User: One tyrosine stands out on this bacterial carbonic anhydrase, because a nanobody's first, second and third CDR loops all meet it. Here are the two sequences.
Target, carbonic anhydrase: MRKTLLALSAAALLFISAGHAEEVHSANPAVSHWDYETHGPSCWGDFAQECQKGHLQSPINIVSKKSKRLKGSLRLKMNEDRHTTADVVDNGHAIQVNVKDGGKLVLDGREYTLVQFHFHGHSEHTIDGKQYALEGHLVHKSADGHLAVVGVMFNEGENNPVLDNVLGGIGRTIRIDPQDLLPHDKKHYYHYVGSLTTPPCTEGVQWYILKAPMSASKAQITDMRAYYDHNFRPVQPSTSIKLESK
Starting nanobody: QVQLQESGGGLVQAGDSLRLSCAASGRTDSIDYVGWFRQAPGKEREFVAGITWVGGYTHYADFVKGRFTISRDNVKNTVYLQMNSLKPEDTAVYYCAAMSKGRGPTLPESYDYWGQGTQVTVSS

Here is the predicted structure of the unmutated complex.
Amino acid sequence: MRKTLLALSAAALLFISAGHAEEVHSANPAVSHWDYETHGPSCWGDFAQECQKGHLQSPINIVSKKSKRLKGSLRLKMNEDRHTTADVVDNGHAIQVNVKDGGKLVLDGREYTLVQFHFHGHSEHTIDGKQYALEGHLVHKSADGHLAVVGVMFNEGENNPVLDNVLGGIGRTIRIDPQDLLPHDKKHYYHYVGSLTTPPCTEGVQWYILKAPMSASKAQITDMRAYYDHNFRPVQPSTSIKLESK
Amino acid sequence: QVQLQESGGGLVQAGDSLRLSCAASGRTDSIDYVGWFRQAPGKEREFVAGITWVGGYTHYADFVKGRFTISRDNVKNTVYLQMNSLKPEDTAVYYCAAMSKGRGPTLPESYDYWGQGTQVTVSS
């Protein structure tokens, strides 16, 4: 994939002397790729209308006091003792792990299969205004194509062996147990219906943000960001979002 | 404020090995990632391999297929590319590059600093 920003990056730099160039929305029809810089989130509406016009956009700032008691039934059902093979790829926006035989998420009797997970640094969601060091997204898909995403926050702390496995496997196939990305407490989470956090920003995504964070060392956080630094979308207006918790 | 100097290129026969070195100096504490690129005559620069500066995690282009190994020496601020089982199609100028802000390691435009290149020629 080739970025077509070369000539226009120089033109954008000419506006830096005005002190406001970083988030200038550029309407350049020659650009075929969105990113997090020159063609970042403020311009994503040029790539997909839902990014600008959607009312249920992710990520959000989760205001814990405004969450309502979850009335439905959600079970995170992970396959016990499963190892799976997975391809670790650079997808052009994040380090992504494509799993071959992933675990299950059961929502009101419907099964979703884990298809991939990927990382953002810093976190995309915030909780009571706190931004975390990394956010992992475990993307699950139902047989009829609906999406459910389990979000896991990472704080700086102890070394995380799963991140070593992912970082060491970029461009290769690895063996991994996706349950190792999850904290012990999978029973407490925030839930809402939102969107993909990248273009096309498609709405209808079932979000489950686990309340308990995982840890990663400072070095691991630095190394994840060495691939993609600041690949997070700013929090979106949440006035239409119905936030639940358990 | 980062200077990169490649060395170790040369003329070899197919099947031989070479080790390239990239010595970094200056503001090396600002480096997050080092990549090797190559450019054959009439072609664009292409990513070969990369390594994270802090943790030493590696990434390889698909065409490498296990033949090349990237590594680093944090004491010498030097990154190495060990190239084994060389083929005539590996003939190119090899460039070392450094990225101070992660913008995707496989694109040349993501890198802030570049070495002058070292020629590798593999004869059949």
């Amino acid at each position: 994939m080739r970025k077509t920003l070369l000539a226009l990056s120089a033109a954008a730099l000419l506006f830096i002397s005005a002190g406001h160039a970083e988030e200038v929305h550029s309407a350049n029809p020659a650009v075929s790729h969105w990113d997090y810089e020159t063609h970042g989130p403020s311009c994503w509406g040029d790539f997909a209308q839902e990014c600008q016009k959607g009312h249920l956009q992710s990520p959000i700032n989760i205001v814990s006091k405004k969450s309502k008691r979850l009335k439905g039934s959600l079970r995170l059902k992970m396959n016990e003792d499963r190892h799976t093979t997975a391809d670790v790829v650079d997808n052009g926006h994040a380090i992504q792990v494509n799993v071959k035989d992933g675990g299950k998420l059961v929502l009101d009797g419907r099964e979703y299969t884990l298809v991939q997970f990927h990382f953002h640094g810093h976190s995309e969601h915030t909780i009571d205004g706190k931004q975390y060091a990394l956010e992992g997204h475990l993307v699950h898909k139902s047989a009829d194509g609906h999406l459910a995403v389990v979000g896991v926050m990472f704080n700086e702390g102890e070394n995380n062996p799963v991140l070593d496995n992912v970082l060491g496997g970029i461009g290769r196939t690895i063996r991994i147990d996706p349950q190792d990305l999850l904290p012990h407490d999978k029973k407490h989470y925030y839930h809402y219906v939102g969107s993909l956090t990248t273009p096309p920003c498609t709405e209808g995504v079932q979000w489950y943000i686990l309340k308990a964070p995982m840890s990663a060392s400072k070095a691991q956080i630095t190394d994840m960001r060495a691939y993609y630094d600041h690949n997070f979308r700013p929090v979106q207006p949440s006035t239409s979002i119905k936030l639940e918790s358990k | 404020q980062v200077q990169l100097q490649e060395s170790g290129g040369g003329l070899v026969q197919a099947g031989d090995s070479l080790r390239l070195s990239c010595a970094a100096s200056g503001r090396t504490d600002s480096i997050d990632y080092v990549g090797w690129f190559r450019q054959a005559p009439g072609k664009e620069r292409e990513f070969v391999a990369g390594i994270t500066w802090v943790g030493g995690y590696t990434h390889y282009a698909d065409f490498v297929k296990g033949r090349f190994t990237i590594s680093r020496d944090n004491v010498k601020n030097t990154v190495y590319l060990q190239m084994n089982s060389l083929k005539p199609e590996d003939t190119a100028v090899y460039y070392c590059a450094a990225m101070s802000k992660g913008r995707g390691p496989t694109l040349p435009e993501s890198y802030d600093y570049w070495g002058q290149g070292t020629q590798v020629t593999v004869s059949s």
Counting sequentially along each chain, that tyrosine is the target's Tyr227. What else does the nanobody hold?

Advisor: CDR2 reaches the target's Asp223 and Asp164, while Lys101 in CDR3 forms a salt bridge with the target's Glu37. Everything here, structures and binding effects alike, is inferred by computation; none of it has been observed in an experiment.

User: Round one is G55S, in CDR2. Gly55 hydrogen-bonds to the target's Asp223 through its backbone. Keep or toss, binding-wise?

Advisor: Keep; predicted binding improves, and Ser55 enters the incumbent. Its side chain now hydrogen-bonds to Asp223. The likely reason is the added hydroxyl, a polar partner for an acidic residue that glycine cannot offer.

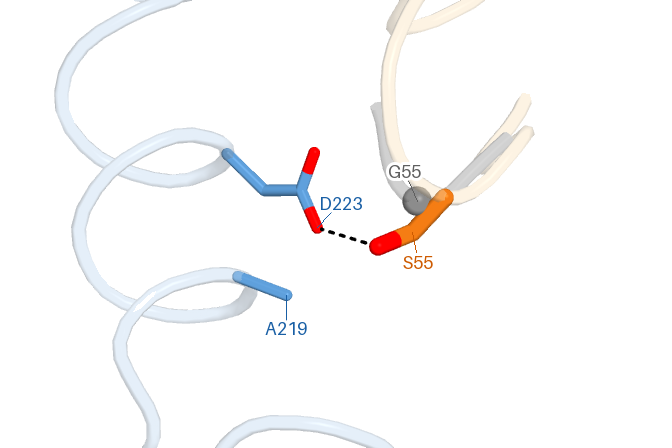
G55S, with the old residue in gray, the new side chain in orange and the target's Ala219 and Asp223 in blue. Throughout, dashed lines are the polar contacts of just the one model drawn; the text goes by what most predictions agree on, which may be fewer bonds.

User: Round two is Y33F, in CDR1. Tyr33 packs against the target's Ala226 and Tyr227. How does this edit compare with the incumbent in its affinity for the target?

Advisor: It is predicted to outperform the incumbent, so Phe33 is carried forward. Phe33 keeps both contacts, Thr52 now also meets Ala226, and His59 meets Tyr227. Tyr33's hydroxyl had no listed hydrogen bond to the target, so losing it probably costs little while the aromatic ring stays.

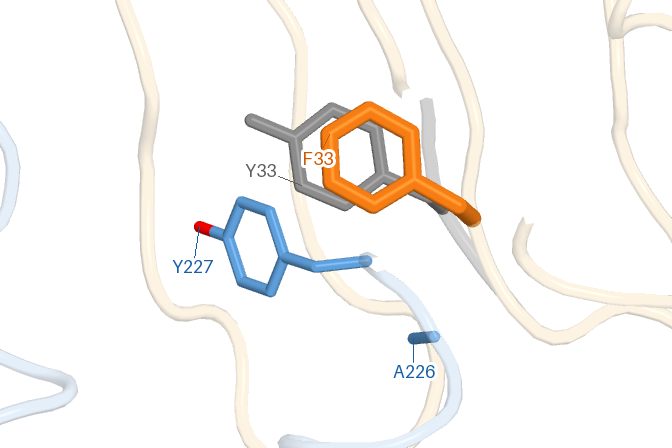
Y33F beside the target's Ala226 and Tyr227.

User: Round three joins two CDR2 edits, V54L + H59Y. Val54 packs on the target's Ala219 and Thr222, and His59 on Ile170 and Tyr227. What is the expected affinity change?

Advisor: An increase, by prediction; both edits join the incumbent. Leu54 keeps the same two neighbors, while Tyr59 holds its own and adds Gly171. Larger side chains may simply cover more of the surface, but the pair was tried together, so neither edit can claim the gain.

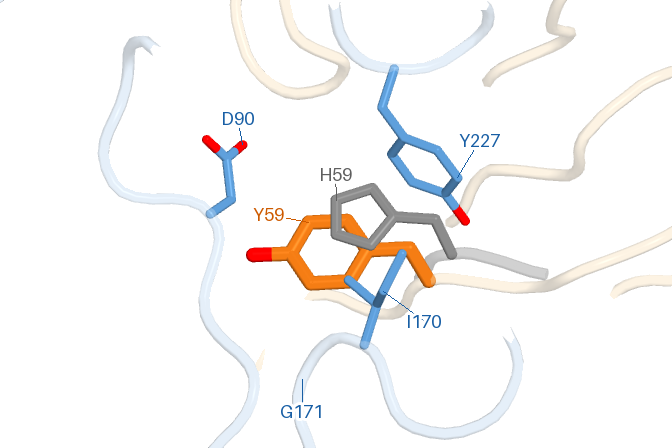
H59Y, with the target's Asp90, Ile170, Gly171 and Tyr227.

User: Round four is D32K + Y57W. In CDR1, Asp32 packs on the target's Ala226. In CDR2, Tyr57 hydrogen-bonds to Asp164 and packs on Leu167, Gly168 and Asp223. Does the pair gain or lose affinity?

Advisor: It gains affinity, according to the predictions, and becomes the incumbent. Lys32 still rests on Ala226. Trp57 gives up the hydrogen bond to Asp164 but packs against that residue, keeps its other neighbors and hydrogen-bonds to Asp223. Tryptophan's broad ring, which can also hydrogen-bond, plausibly suits this mixed patch, though the two edits' shares can't be separated.

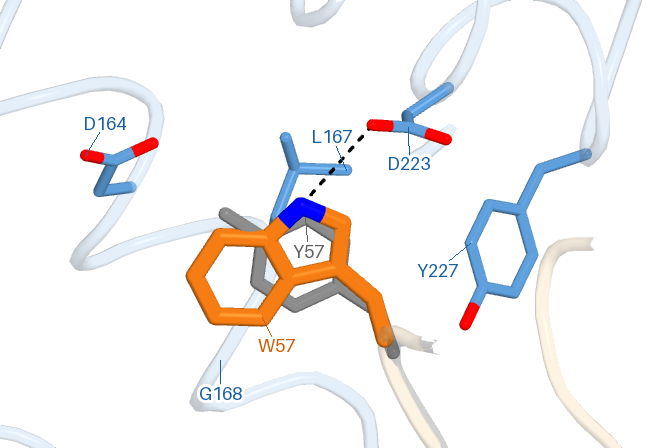
Y57W, with the target's Asp164, Leu167, Gly168, Asp223 and Tyr227.

User: Round five is E109Y, in CDR3, where Glu109 has no lasting contact with the target. How would the variant bind compared with the incumbent?

Advisor: Just about as the incumbent does, the model suggests, so the incumbent stays as it was. Tyr109 finds no lasting contact either, which probably explains why even a change from acid to aromatic matters so little.

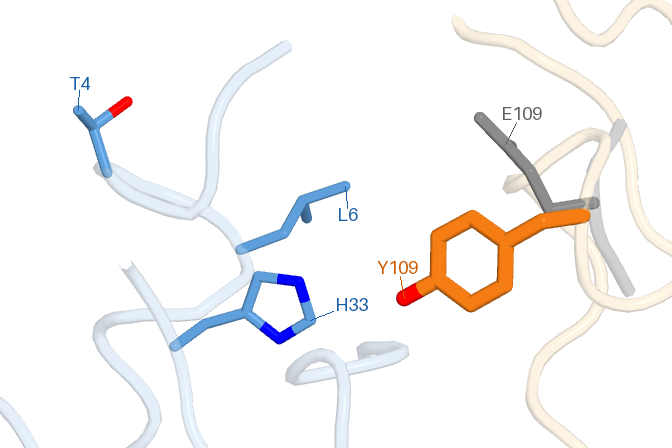
E109Y, with the target's Thr4, Leu6 and His33 nearby.

User: Round six is G104M, also in CDR3. Gly104 and the target's Tyr227 share a hydrogen bond, backbone to backbone. Should I expect this edit to leave binding intact, or change it?

Advisor: Change it, and much for the worse, by prediction; the edit is dropped. The model can't place Met104 dependably, so no new contacts can be read. A plausible cause is bulk: glycine has no side chain, and methionine brings a long one to a tight spot.

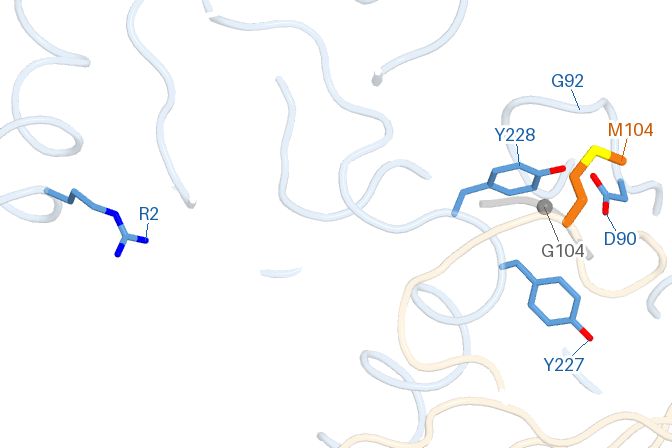
G104M near the target's Asp90, Tyr227 and Tyr228.

User: Round seven is R103Y. Arg103 now makes a salt bridge with the target's Glu37 and a backbone-to-backbone hydrogen bond with Tyr227. Keep or toss?

Advisor: Toss; predicted binding worsens greatly. Tyr103 packs on the target's Asp35, Tyr36 and Glu37, but both of Arg103's bonds go, and Lys101 loses its salt bridge with Glu37 and its packing on Asp229 and His230. Tyrosine has no positive charge to pair with Glu37, which likely contributes.

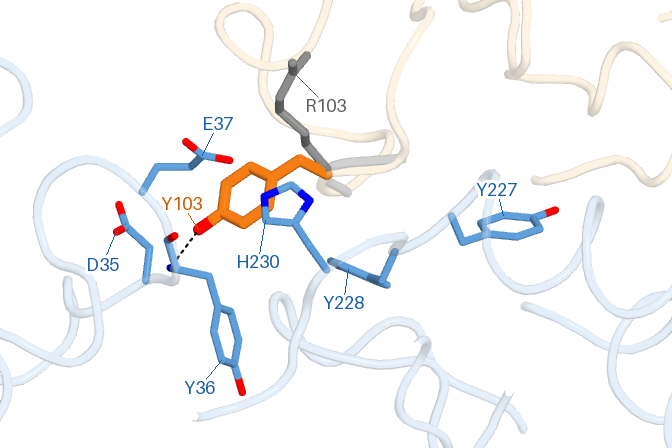
R103Y, the earlier binder laid onto the new pose, with the target's Asp35, Tyr36 and Glu37.

User: Round eight is G102Y. Gly102 shares a backbone-to-backbone hydrogen bond with the target's Asp229. How does the variant's affinity compare with the incumbent's?

Advisor: It is expected to fall far short, and the incumbent stands. Tyr102 has no reliable modelled position. As a guess, a large ring is hard to fit where there was no side chain at all.

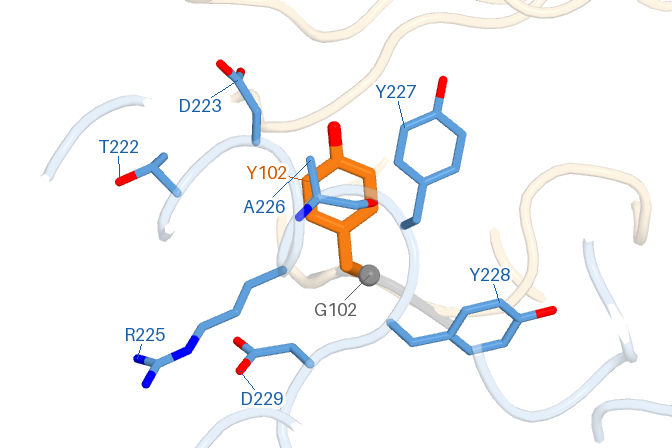
G102Y, laid onto the earlier design's pose, with the target's Ala226, Tyr227 and Asp229.

User: Round nine is Y59W + L107P. Tyr59 packs on the target's Asp90, Ile170, Gly171 and Tyr227; Leu107, in CDR3, has no steady target contact. What affinity change is expected?

Advisor: A large decrease, by prediction, so neither edit is kept. The whole pose shifts: Trp59 only grazes Ile170 and Tyr227, Lys101 again loses its contacts with Glu37, Asp229 and His230, and Pro107 touches nothing steadily. Tryptophan's extra size or proline's stiffness could be responsible; the pairing leaves that open.

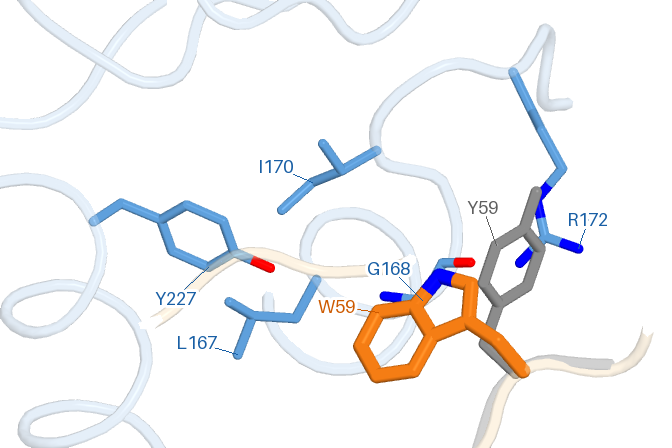
Y59W, the earlier binder laid onto the new pose, with the target's Leu167, Ile170 and Tyr227.

User: Round ten is R103I + G104M, replacing the Glu37 salt bridge partner and its glycine neighbor, both of which also bond to Tyr227 through their backbones. Gain or loss?

Advisor: A heavy loss of affinity, the predictions say, and the incumbent remains. Neither new residue is placed with confidence. G104M alone was already predicted to do great harm, so this round can't show what R103I adds, though isoleucine has no charge to offer Glu37.

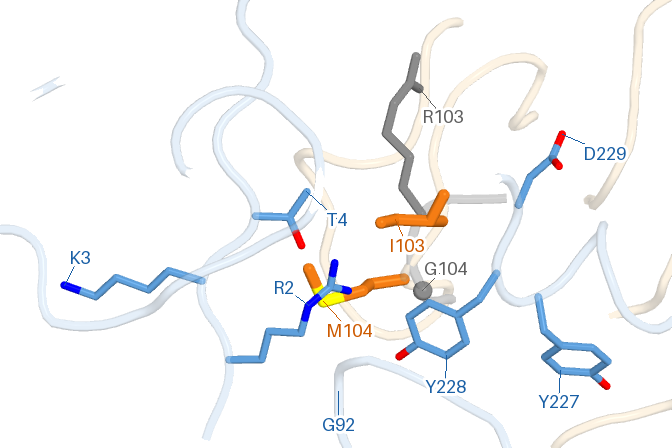
R103I + G104M, laid onto the earlier design's pose, with the target's Tyr227, Tyr228 and Asp229.

User: Round eleven is F33V + G104T. In the incumbent, Phe33 packs on the target's Tyr227, and Gly104 keeps its backbone bond to the same residue. How would this variant bind?

Advisor: Far more weakly than the incumbent, by prediction; both edits are set aside. Neither Val33 nor Thr104 gets a trustworthy position. Valine lacks an aromatic ring and threonine adds a side chain where glycine had none, so either could hurt, and the blame stays shared.

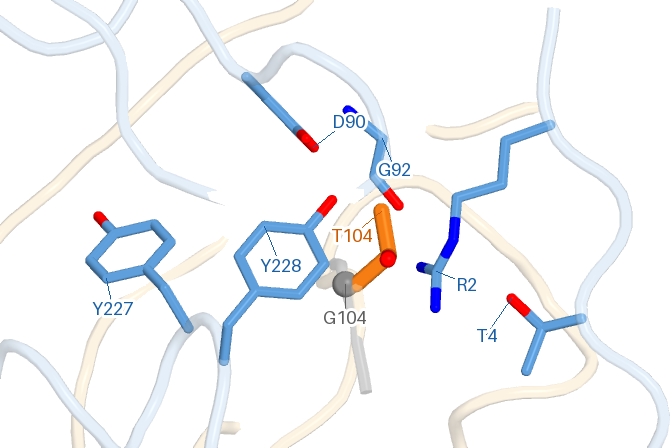
G104T, laid onto the earlier design's pose, with the target's Asp90, Tyr227 and Tyr228.

User: Round twelve is T52A, in CDR2. Thr52 hydrogen-bonds to the target's Asp223 and packs on Asp223, Ala226 and Tyr227. Should I expect binding to stay intact, or change?

Advisor: Change, sharply for the worse in the model's view, so Thr52 stays. Ala52 has no dependable placement. Alanine has no hydroxyl, so its side chain cannot replace the hydrogen bond to Asp223, which is probably part of the cost.

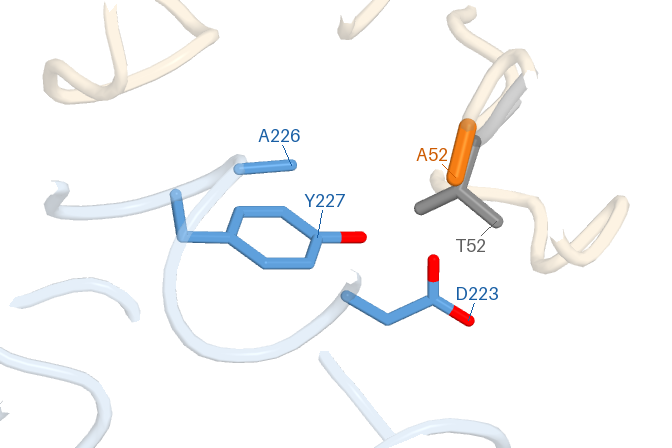
T52A, with the target's Asp223, Ala226 and Tyr227.

User: Round thirteen is L107N, at the CDR3 position without a steady target contact. Keep or toss?

Advisor: Either; predicted binding is about the same, and the incumbent is left as it is. Asn107 makes no steady contact, so swapping a greasy side chain for a polar one probably goes unnoticed by the target.

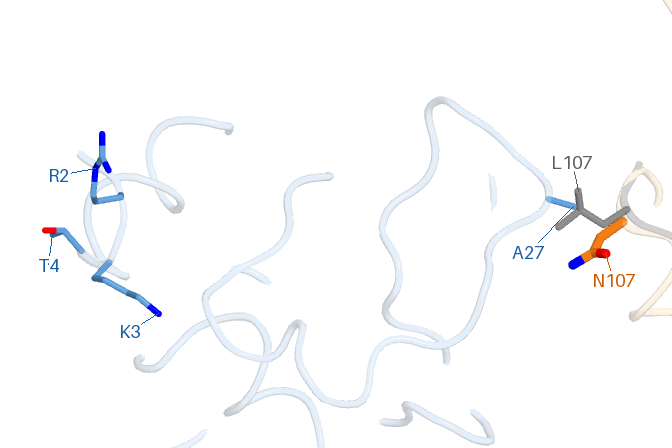
L107N, with the target's Arg2, Lys3, Thr4 and Ala27 nearby.

User: Round fourteen is T52D + R103H, touching the Asp223 hydrogen bond and the Glu37 salt bridge together. How does its affinity compare with the incumbent's?

Advisor: It is predicted to fall far below, and the edits are not adopted. Neither Asp52 nor His103 is placed reliably. Asp52 would bring negative charge toward the target's Asp223, a likely source of repulsion, but the round doesn't separate that from the loss of Arg103.

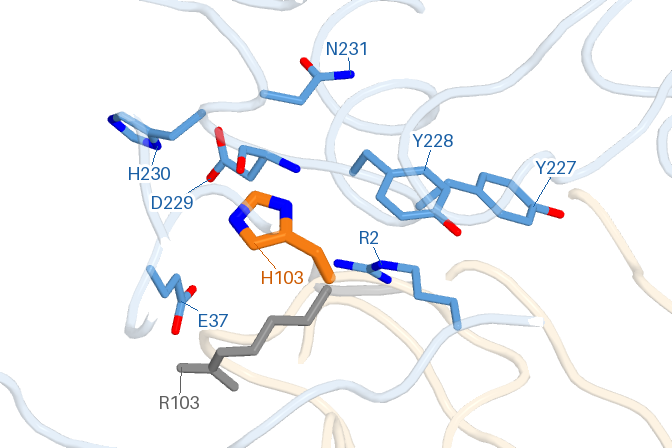
R103H, laid onto the earlier design's pose, with the target's Glu37, Tyr227 and Asp229.

User: Round fifteen is T58L + G102A. Thr58, in CDR2, only brushes the target's Leu167, Ile170 and Tyr227, while Gly102 holds its backbone bond to Asp229. What affinity change is expected?

Advisor: A steep decrease, by prediction; the incumbent survives. Neither Leu58 nor Ala102 has a confident position. Even alanine's small methyl may be unwelcome at 102, but T58L came with it, so the cause is unsettled.

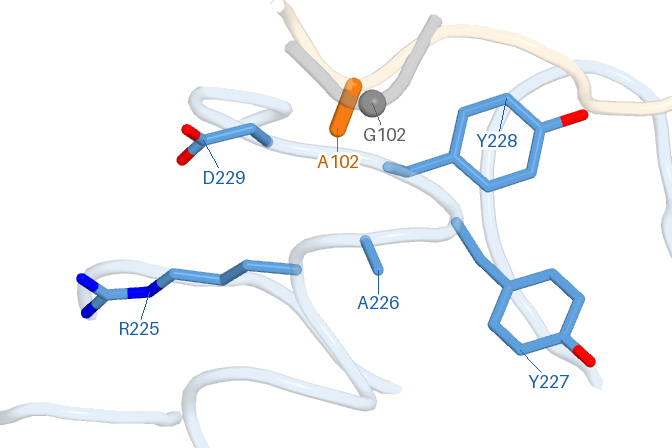
G102A, laid onto the earlier design's pose, with the target's Ala226, Tyr227 and Asp229.

User: Which design is the overall best, and how does it compare with the start?

Advisor: The round-four design, carrying D32K, Y33F, V54L, G55S, Y57W and H59Y. It is predicted to bind far better than the starting nanobody.
Best design: QVQLQESGGGLVQAGDSLRLSCAASGRTDSIKFVGWFRQAPGKEREFVAGITWLSGWTYYADFVKGRFTISRDNVKNTVYLQMNSLKPEDTAVYYCAAMSKGRGPTLPESYDYWGQGTQVTVSS

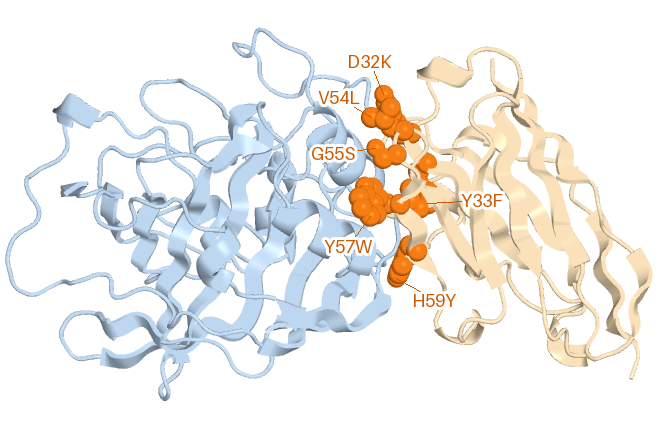
The whole complex, target in pale blue and binder in pale orange, with the side chains that differ from the start as orange spheres.

User: So what does this target want from a binder?

Advisor: The predictions favor a CDR2 that answers Asp223 with polar groups: Thr52 and Ser55, with Trp57 adding both a hydrogen bond and broad packing. Avoid alanine at 52; aspartate there also looks poor, though it was tried only alongside R103H. Leu54 suits Ala219 and Thr222, and Tyr59 suits the patch around Ile170 and Tyr227, though those two arrived together. Trp59 is doubtful, having been tried only with L107P.

In CDR1, they favor an aromatic, preferably phenylalanine, at 33 against Tyr227. Lys32 came in with Trp57, so its own worth is unclear.

In CDR3, keep Arg103 for Glu37, where Lys101 also pairs, and keep glycine at 102 and 104, whose backbones bond to Asp229 and Tyr227. Tyrosine at 102 or 103 and methionine at 104 are each predicted to be very costly on their own. Positions 107 and 109 look freer: L107N and E109Y changed little, so they are better places to tune other properties than to seek affinity.